Mutating a minibinder against the Ottowia blue light sensor protein

Target sequence: MLIDYFLYTSCLPDDADASSVPAIVKQARALNASAGITGVLAFDGECFVQYVEGPPDAVQKLAAALARDTRHTRFKLHTQGSIELAERRFSAWQMGYADMDVAGEDLVIPTLAGLDGDAALDYFLNHAPALDFA

Starting binder sequence: MSEEEFRELFAIFRIIFKRKLRKNGGKGAYEFFEKFLPFLRANFSDDEDFEEFRRIFEKVLEKQ

Folding the sequences together gives this model.
């Protein structure tokens, strides 16, 4: 199937309201499920990284909305494109937590933010299994 | 609030709190907790879950 994808990093504003992250996640679960978008949003308590994949029109609309969203800052798009996949890389849209207290090869968002293009995507895909999804 | 929604809210709070503690010490983490507490209380479905969260927070402060 032909899908579009993108990977970005961003950070929570210093003055963010206490409810901003829960509200973002609740809205994303509902909208992404209805749009056929799968992927992972990871949060380390300060910054986000998100990979999404799905129907080209839905992914393009989401990318534009995220770039304009004032609920995060320092938005940086690391890679985007279209790809033919036999199956999705992720079966659902999930929220994960990058908790540095977890042993092993943790996903370190500042490290990913310093990578470009396919290197950033490769880093994300290799470290996503270490995220706390619960 | 459903239990799923509560668990997600707790996970978000917990990782922000841990980040603040590492970055800003107990004082910064406490300031965040004070601002977030009314929101958590408004959304708890069970006083036991709230008290468990509160105990975790207090143990972290004792190590300052």
């Amino acid at each position: 199937m032909l899908i579009d994808y993108f990977l970005y990093t961003s950070c929570l504003p210093d003055d963010a309201d206490a409810s901003s992250v829960p509200a973002i996640v609740k809205q994303a679960r509902a909208l992404n499920a209805s749009a056929g978008i799968t992927g992972v949003l990871a949060f380390d308590g300060e910054c986000f990284v998100q990979y999404v994949e799905g129907p080209p029109d839905a992914v393009q609309k989401l990318a534009a909305a995220l770039a304009r969203d004032t609920r995060h800052t320092r938005f940086k798009l690391h890679t985007q494109g279209s790809i033919e996949l036999a199956e999705r890389r992720f079966s659902a849209w999930q929220m994960g937590y990058a908790d540095m207290d977890v042993a092993g090869e943790d996903l370190v968002i500042p490290t990913l933010a310093g990578l470009d293009g396919d290197a950033a995507l490769d880093y994300f895909l290799n470290h996503a299994p270490a995220l706390d999804f619960a | 609030m459903s239990e799923e929604e509560f668990r997600e809210l707790f996970a978000i709070f917990r990782i922000i709190f841990k980040r603040k503690l590492r970055k800003n010490g107990g004082k910064g983490a406490y300031e965040f907790f004070e601002k977030f507490l009314p929101f958590l209380r408004a959304n708890f479905s069970d006083d036991e879950d709230f008290e468990e969260f509160r105990r975790i927070f207090e143990k972290v402060l004792e190590k300052q």

All structures and binding effects described here are computed predictions, not laboratory measurements.

1. Q: Binder Glu8 lies against target Val25 and forms a salt bridge with Arg29, while binder Leu9 meets target Pro22. Does mutating glutamate 8 to tyrosine and leucine 9 to glutamine damage the interface? A: Yes, predicted binding suffers greatly. No reliable bound arrangement emerges. Losing the charge pair, the nonpolar contact or both could be responsible. The starting design remains the parent, on which the next variant is built.

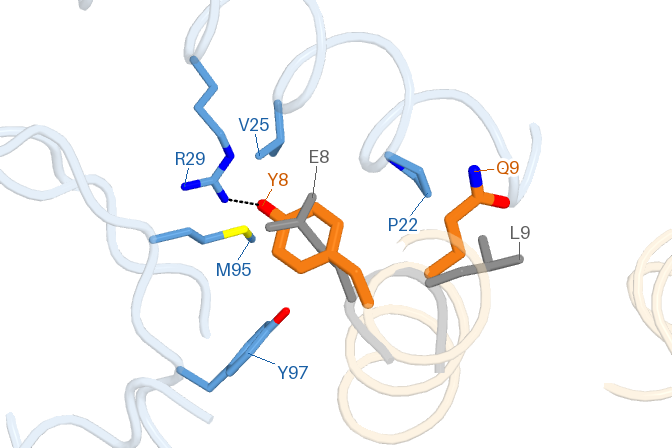
Glutamate 8 to tyrosine and leucine 9 to glutamine, with old side chains gray, new ones orange, and target residues, including Pro22, Val25 and Arg29, blue. Here and below, any dashes link polar atoms that lie close in one sampled model; the description keeps to bonds found in a majority of the models.

2. Q: Binder Ala11 touches target Tyr97, and binder Lys18 pairs with target Asp99 and Asp101. What do alanine 11 to methionine and lysine 18 to histidine do to affinity? A: They leave predicted affinity about unchanged, so the parent stays. Met11 still meets Tyr97, and His18 hydrogen-bonds to Asp101, perhaps partly replacing the lost salt bridges.

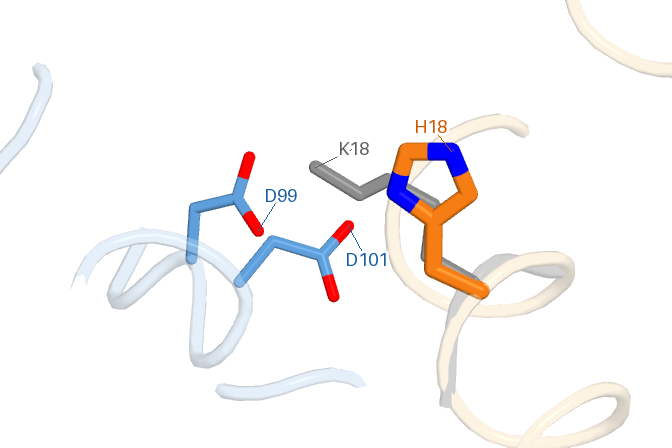
Lysine 18 to histidine, beside target Asp99 and Asp101.

3. Q: Binder Leu9 and Phe36 rest on target Pro22 and Ala18, respectively. Do leucine 9 to proline and phenylalanine 36 to proline make a weaker or stronger partner? A: Weaker, by prediction, and both are dropped. Pro9 keeps the Pro22 contact, but Pro36 only grazes Ala18. Proline lacks the backbone hydrogen that helices use for bonding, so either mutation may distort its helix.

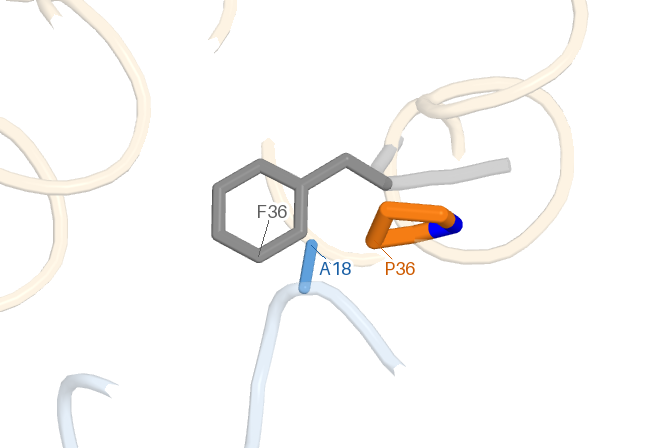
Phenylalanine 36 to proline, beside target Ala18.

4. Q: Binder Phe39 sits against target Ser19. What is the expected outcome of phenylalanine 39 to histidine? A: Binding is likely improved, and this variant becomes the parent. His39 lies against target Asp17 instead. A polar side chain may suit this polar edge of the target better than a phenyl ring does.

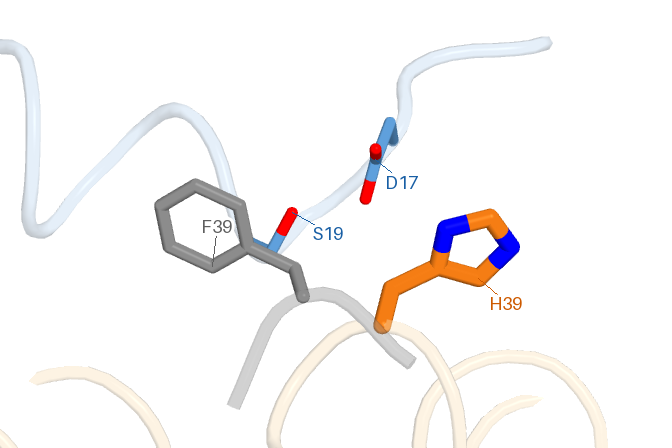
Phenylalanine 39 to histidine near target Asp17 and Ser19, with the old binder laid onto the new pose.

5. Q: In this parent, binder Phe32 contacts target Ala18. Does phenylalanine 32 to alanine harm the interface? A: No, binding is predicted to hold, and the parent is kept. Ala32 makes no lasting target contact, while binder His39 reaches Ala18 and binder Arg19 pairs with target Asp44. The ring seems dispensable, possibly because these contacts compensate.

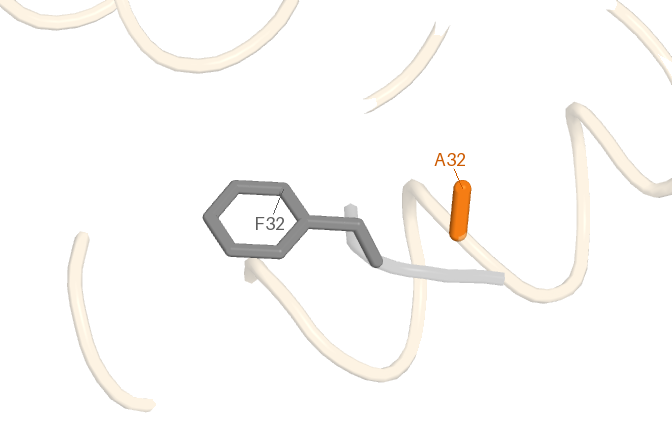
Phenylalanine 32 to alanine, with the old binder laid onto the new pose and no target residue close enough to draw.

6. Q: Binder Leu40, in the second helix, has no consistent contact with the target. What does leucine 40 to isoleucine do to affinity? A: It raises predicted affinity and is carried forward. Ile40 just brushes target Ser19, binder Asn43 hydrogen-bonds to that serine's backbone, and binder Phe36 meets target Asp17. The differently branched side chain may act indirectly, by adjusting how the helix sits.

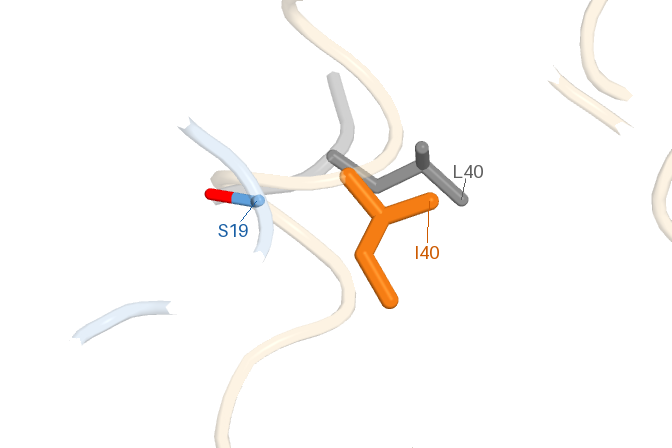
Leucine 40 to isoleucine, beside target Ser19.

7. Q: Binder Arg19 lies along target Gly45 and pairs with Glu46, while binder His39 hydrogen-bonds to target Asp17. Do arginine 19 to valine and histidine 39 to glutamate make a weaker or stronger partner? A: Stronger, the prediction suggests, and both enter the parent. Val19 contacts Gly45 and Glu46 without the salt bridge, and Glu39 skims target Ser19. Binder Phe13, Phe36 and Ile40 gain contact with target Ala18. That nonpolar packing may outweigh the lost polar bonds, though neither mutation can be credited alone.

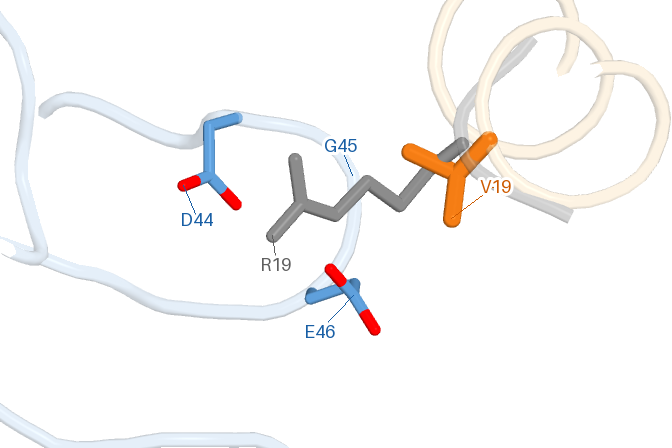
Arginine 19 to valine, beside target Asp44, Gly45 and Glu46.

8. Q: Binder Arg22 makes only glancing contact with target Met100. How is arginine 22 to threonine expected to compare with the parent? A: Binding is likely impaired, so arginine stays. Thr22 also grazes Met100, and binder Glu39 approaches the like-charged target Asp17. The local contacts explain little, but positive charge may help near target Asp101, which Arg22 pairs with in the starting design.

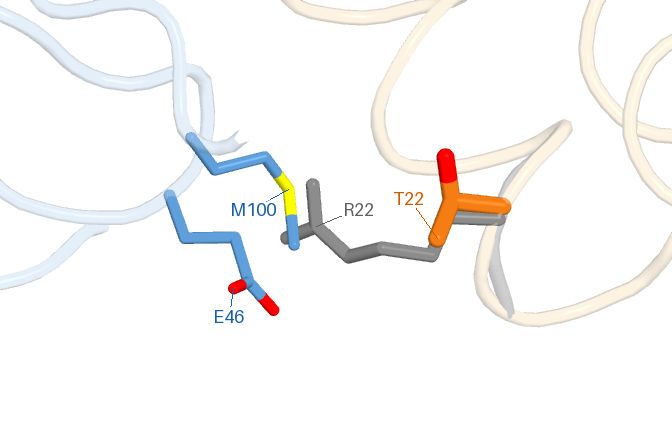
Arginine 22 to threonine, beside target Glu46 and Met100.

9. Q: Binder Phe36 leans on target Asp17 and Ala18. Does phenylalanine 36 to arginine damage the interface? A: No, modelled binding holds, and the parent is unchanged. Arg36 still contacts Ala18, perhaps using its long carbon chain in place of the ring. Binder Phe32 and Ile40 lose touch with Ala18, while binder Asn43 hydrogen-bonds to target Ser19.

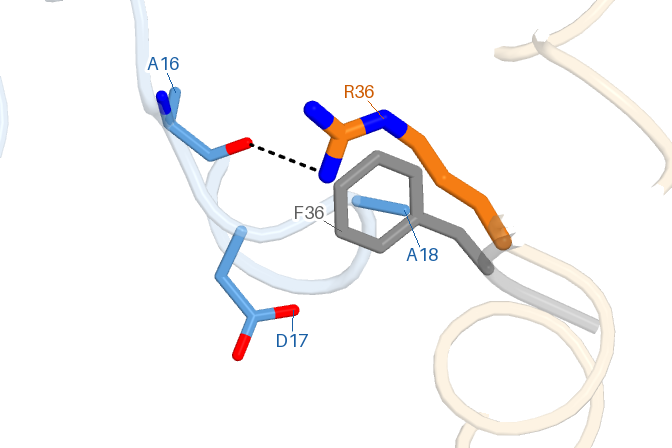
Phenylalanine 36 to arginine, beside target Ala16, Asp17 and Ala18.

10. Q: Binder Ile40 rests against target Ala18. What does isoleucine 40 to alanine do to affinity? A: It lowers predicted affinity sharply and is discarded. Ala40 has no stable target contact, and binder Phe36 and Asn43 part from target Asp17 and Pro22, respectively. Since variant 9 loses the Ala18 contact harmlessly, the bulk of Ile40 may matter mainly for supporting the binder's helices.

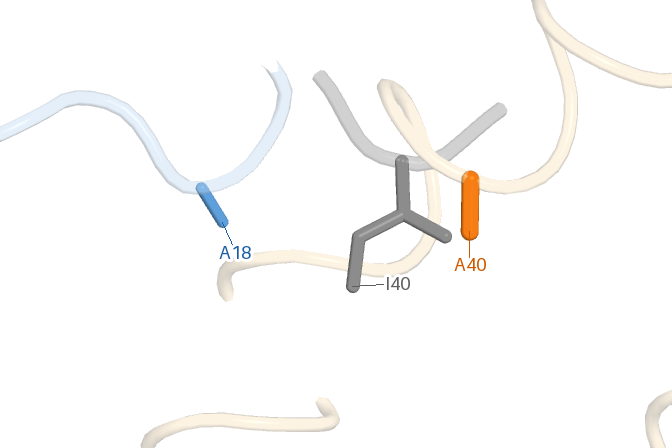
Isoleucine 40 to alanine, beside target Ala18.

11. Q: Binder Ala11 touches target Tyr97, and binder Ile15 spans target Phe43, Asp44, Gly45 and Tyr97. Do alanine 11 to methionine and isoleucine 15 to leucine make a weaker or stronger partner? A: Neither, as modelled, so the parent stands. Met11 keeps Tyr97, while Leu15 keeps Asp44 and Tyr97 and trades Phe43 and Gly45 for target Asp99. A similarly sized nonpolar side chain seems acceptable at position 15.

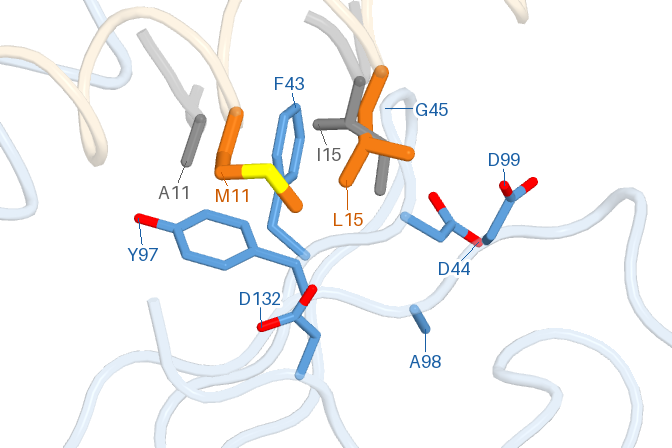
Isoleucine 15 to leucine and alanine 11 to methionine, near target Phe43, Asp44, Tyr97 and Asp99.

12. Q: Binder Ile12 nestles among target Val21, Pro22 and Tyr97, and binder Lys18 pairs with target Asp99 and Asp101. What outcome is expected from isoleucine 12 to valine with lysine 18 to leucine? A: Binding is likely much impaired, and neither is kept. Val12 retains its neighbours, but Leu18 forms no salt bridges, and binder Leu9 and Phe13 leave target Pro22. Looser packing, the loss of a polar partner for the aspartates, or both may be the cause.

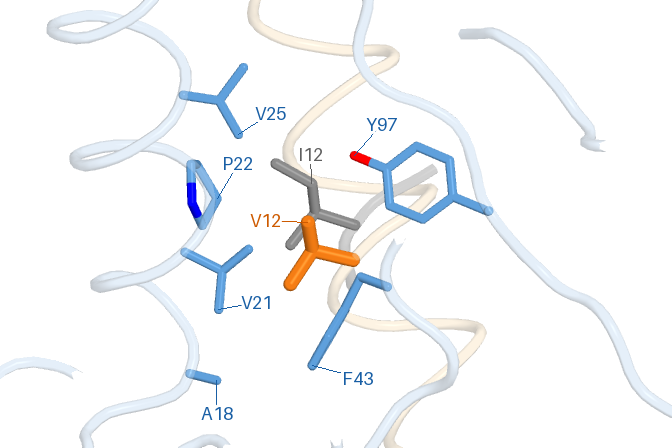
Isoleucine 12 to valine, among target Val21, Pro22 and Tyr97.

13. Q: Binder Phe13 contacts target Ala18 and Pro22. Does phenylalanine 13 to tyrosine hurt the interface? A: No, binding is expected to hold, and the parent stays. Tyr13 preserves both contacts and hydrogen-bonds to the Ala18 backbone. The new bond may merely repay the cost of taking the hydroxyl out of water.

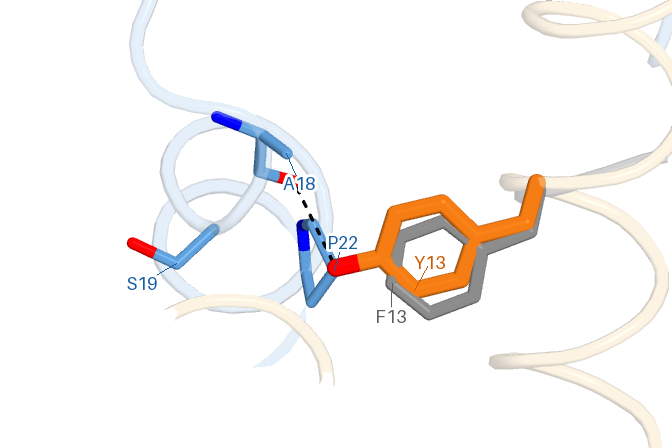
Phenylalanine 13 to tyrosine, beside target Ala18, Ser19 and Pro22.

14. Q: Binder Glu8 touches target Val25 and forms a salt bridge with Arg29. What does glutamate 8 to threonine do to affinity? A: It lowers computed affinity, so glutamate is retained. Thr8 still meets Val25 but offers Arg29 only a hydrogen bond. A short, neutral side chain is probably a poor substitute for the charge pair.

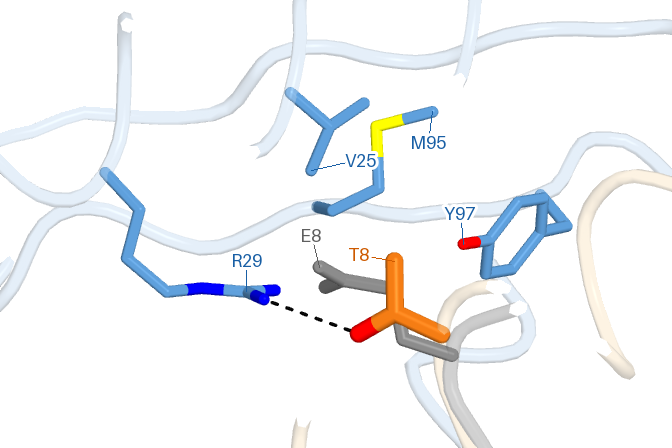
Glutamate 8 to threonine, near target Val25 and Arg29.

15. Q: Binder Ala11 and Asn43 sit against target Tyr97 and Pro22, respectively. Do alanine 11 to leucine and asparagine 43 to arginine make a weaker or stronger partner? A: Far weaker, by prediction, and both are rejected. Leu11 contacts Tyr97 while binder Ile15 loses it, and Arg43 scarcely reaches target Ser19 and Pro22. Either larger side chain might disturb the fit, despite a new salt bridge between binder Arg7 and target Asp132.

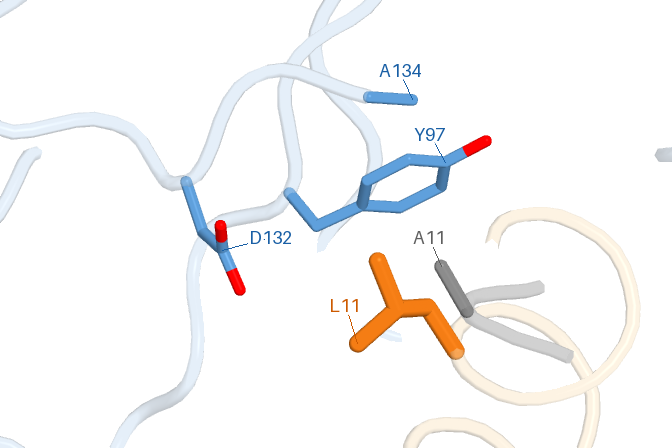
Alanine 11 to leucine, beside target Tyr97, Asp132 and Ala134.

16. Q: Binder Ile16 presses against target Phe43. What is the expected outcome of isoleucine 16 to threonine? A: Binding is likely far poorer than in the parent, which is kept. Thr16 meets target Ala18 instead of Phe43, and binder Phe13 loses target Ala18 and Pro22. A smaller, polar side chain probably unsettles this hydrophobic centre.

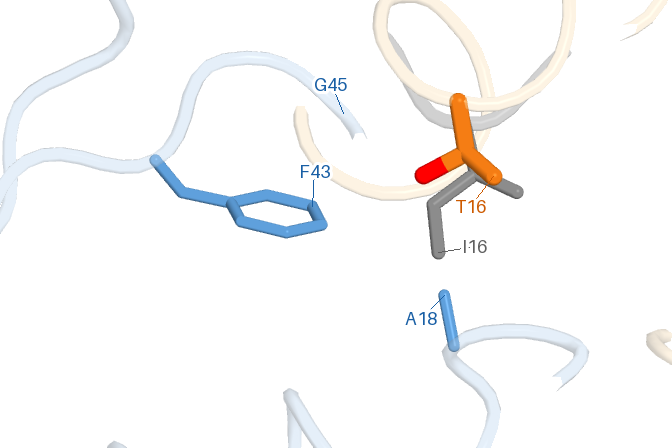
Isoleucine 16 to threonine, beside target Ala18, Phe43 and Gly45.

17. Q: Binder Ile15 covers target Phe43, Asp44, Gly45 and Tyr97. Does isoleucine 15 to asparagine damage the interface? A: Yes, predicted binding suffers, so isoleucine stays. Asn15 makes only faint contact with those residues and target Ala98. Given that leucine is tolerated in variant 11, this patch appears to prefer nonpolar bulk to an amide.

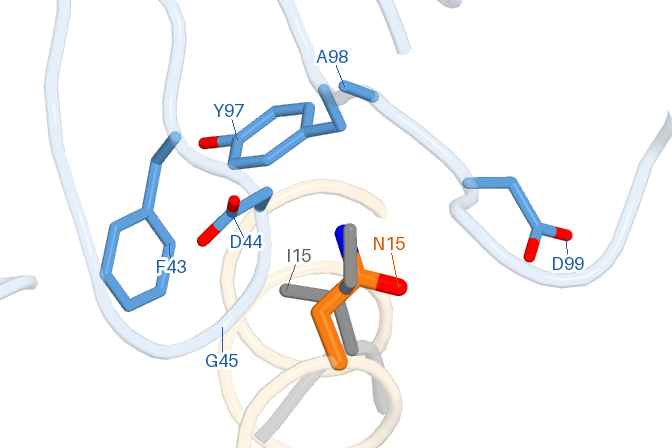
Isoleucine 15 to asparagine, near target Phe43, Asp44, Gly45 and Tyr97.

18. Q: Binder Ala11 touches target Tyr97, while binder Lys20 has no persistent target contact. What do alanine 11 to methionine and lysine 20 to arginine do to affinity? A: They raise predicted affinity, and both are adopted. Met11 lies on Tyr97, Arg20 hydrogen-bonds to the backbone of target Ala16, and binder Ile16 gains target Ala18 and Val21. Variants 2 and 11 carry Met11 without a gain, hinting that arginine's reach matters, but neither mutation is tested alone.

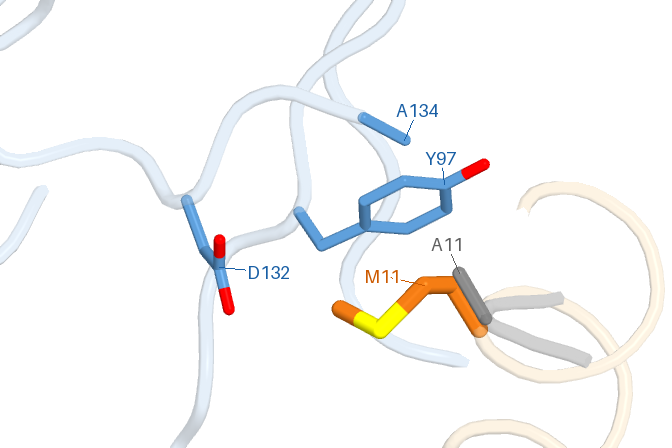
Alanine 11 to methionine, beside target Tyr97, Asp132 and Ala134.

Variant 18 is the best design overall and is predicted to bind far better than the starting design. It carries the new residues Met11, Val19, Arg20, Glu39 and Ile40.

Final binder sequence: MSEEEFRELFMIFRIIFKVRLRKNGGKGAYEFFEKFLPEIRANFSDDEDFEEFRRIFEKVLEKQ

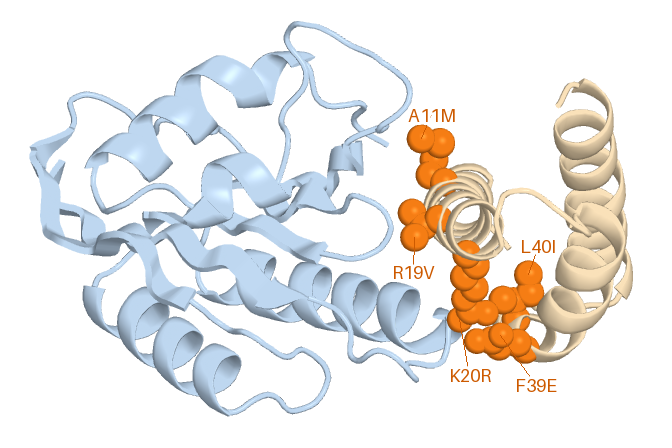
The whole final complex, with the target pale blue, the binder pale orange, and side chains that differ from the start as orange spheres.

The predictions favor a nonpolar centre on the binder's first helix, where Ile12, Ile15 and Ile16 cover target Val21, Pro22, Phe43 and Tyr97. Around it they favor complementary charges: binder Glu8 facing target Arg29, and binder Arg22, probably with Lys18, facing the target loop that holds Asp99 and Asp101. On the second helix, they favor isoleucine at position 40 and a polar residue at 39. Binder Met11, Val19, Arg20 and Glu39 are supported only as parts of paired mutations.

Binder positions 13, 32 and 36 tolerate tyrosine, alanine and arginine, respectively. The predictions disfavor small polar residues at 15 or 16, alanine at 40, and threonine in place of the charges at 8 or 22. Prolines within the helices are probably also best avoided.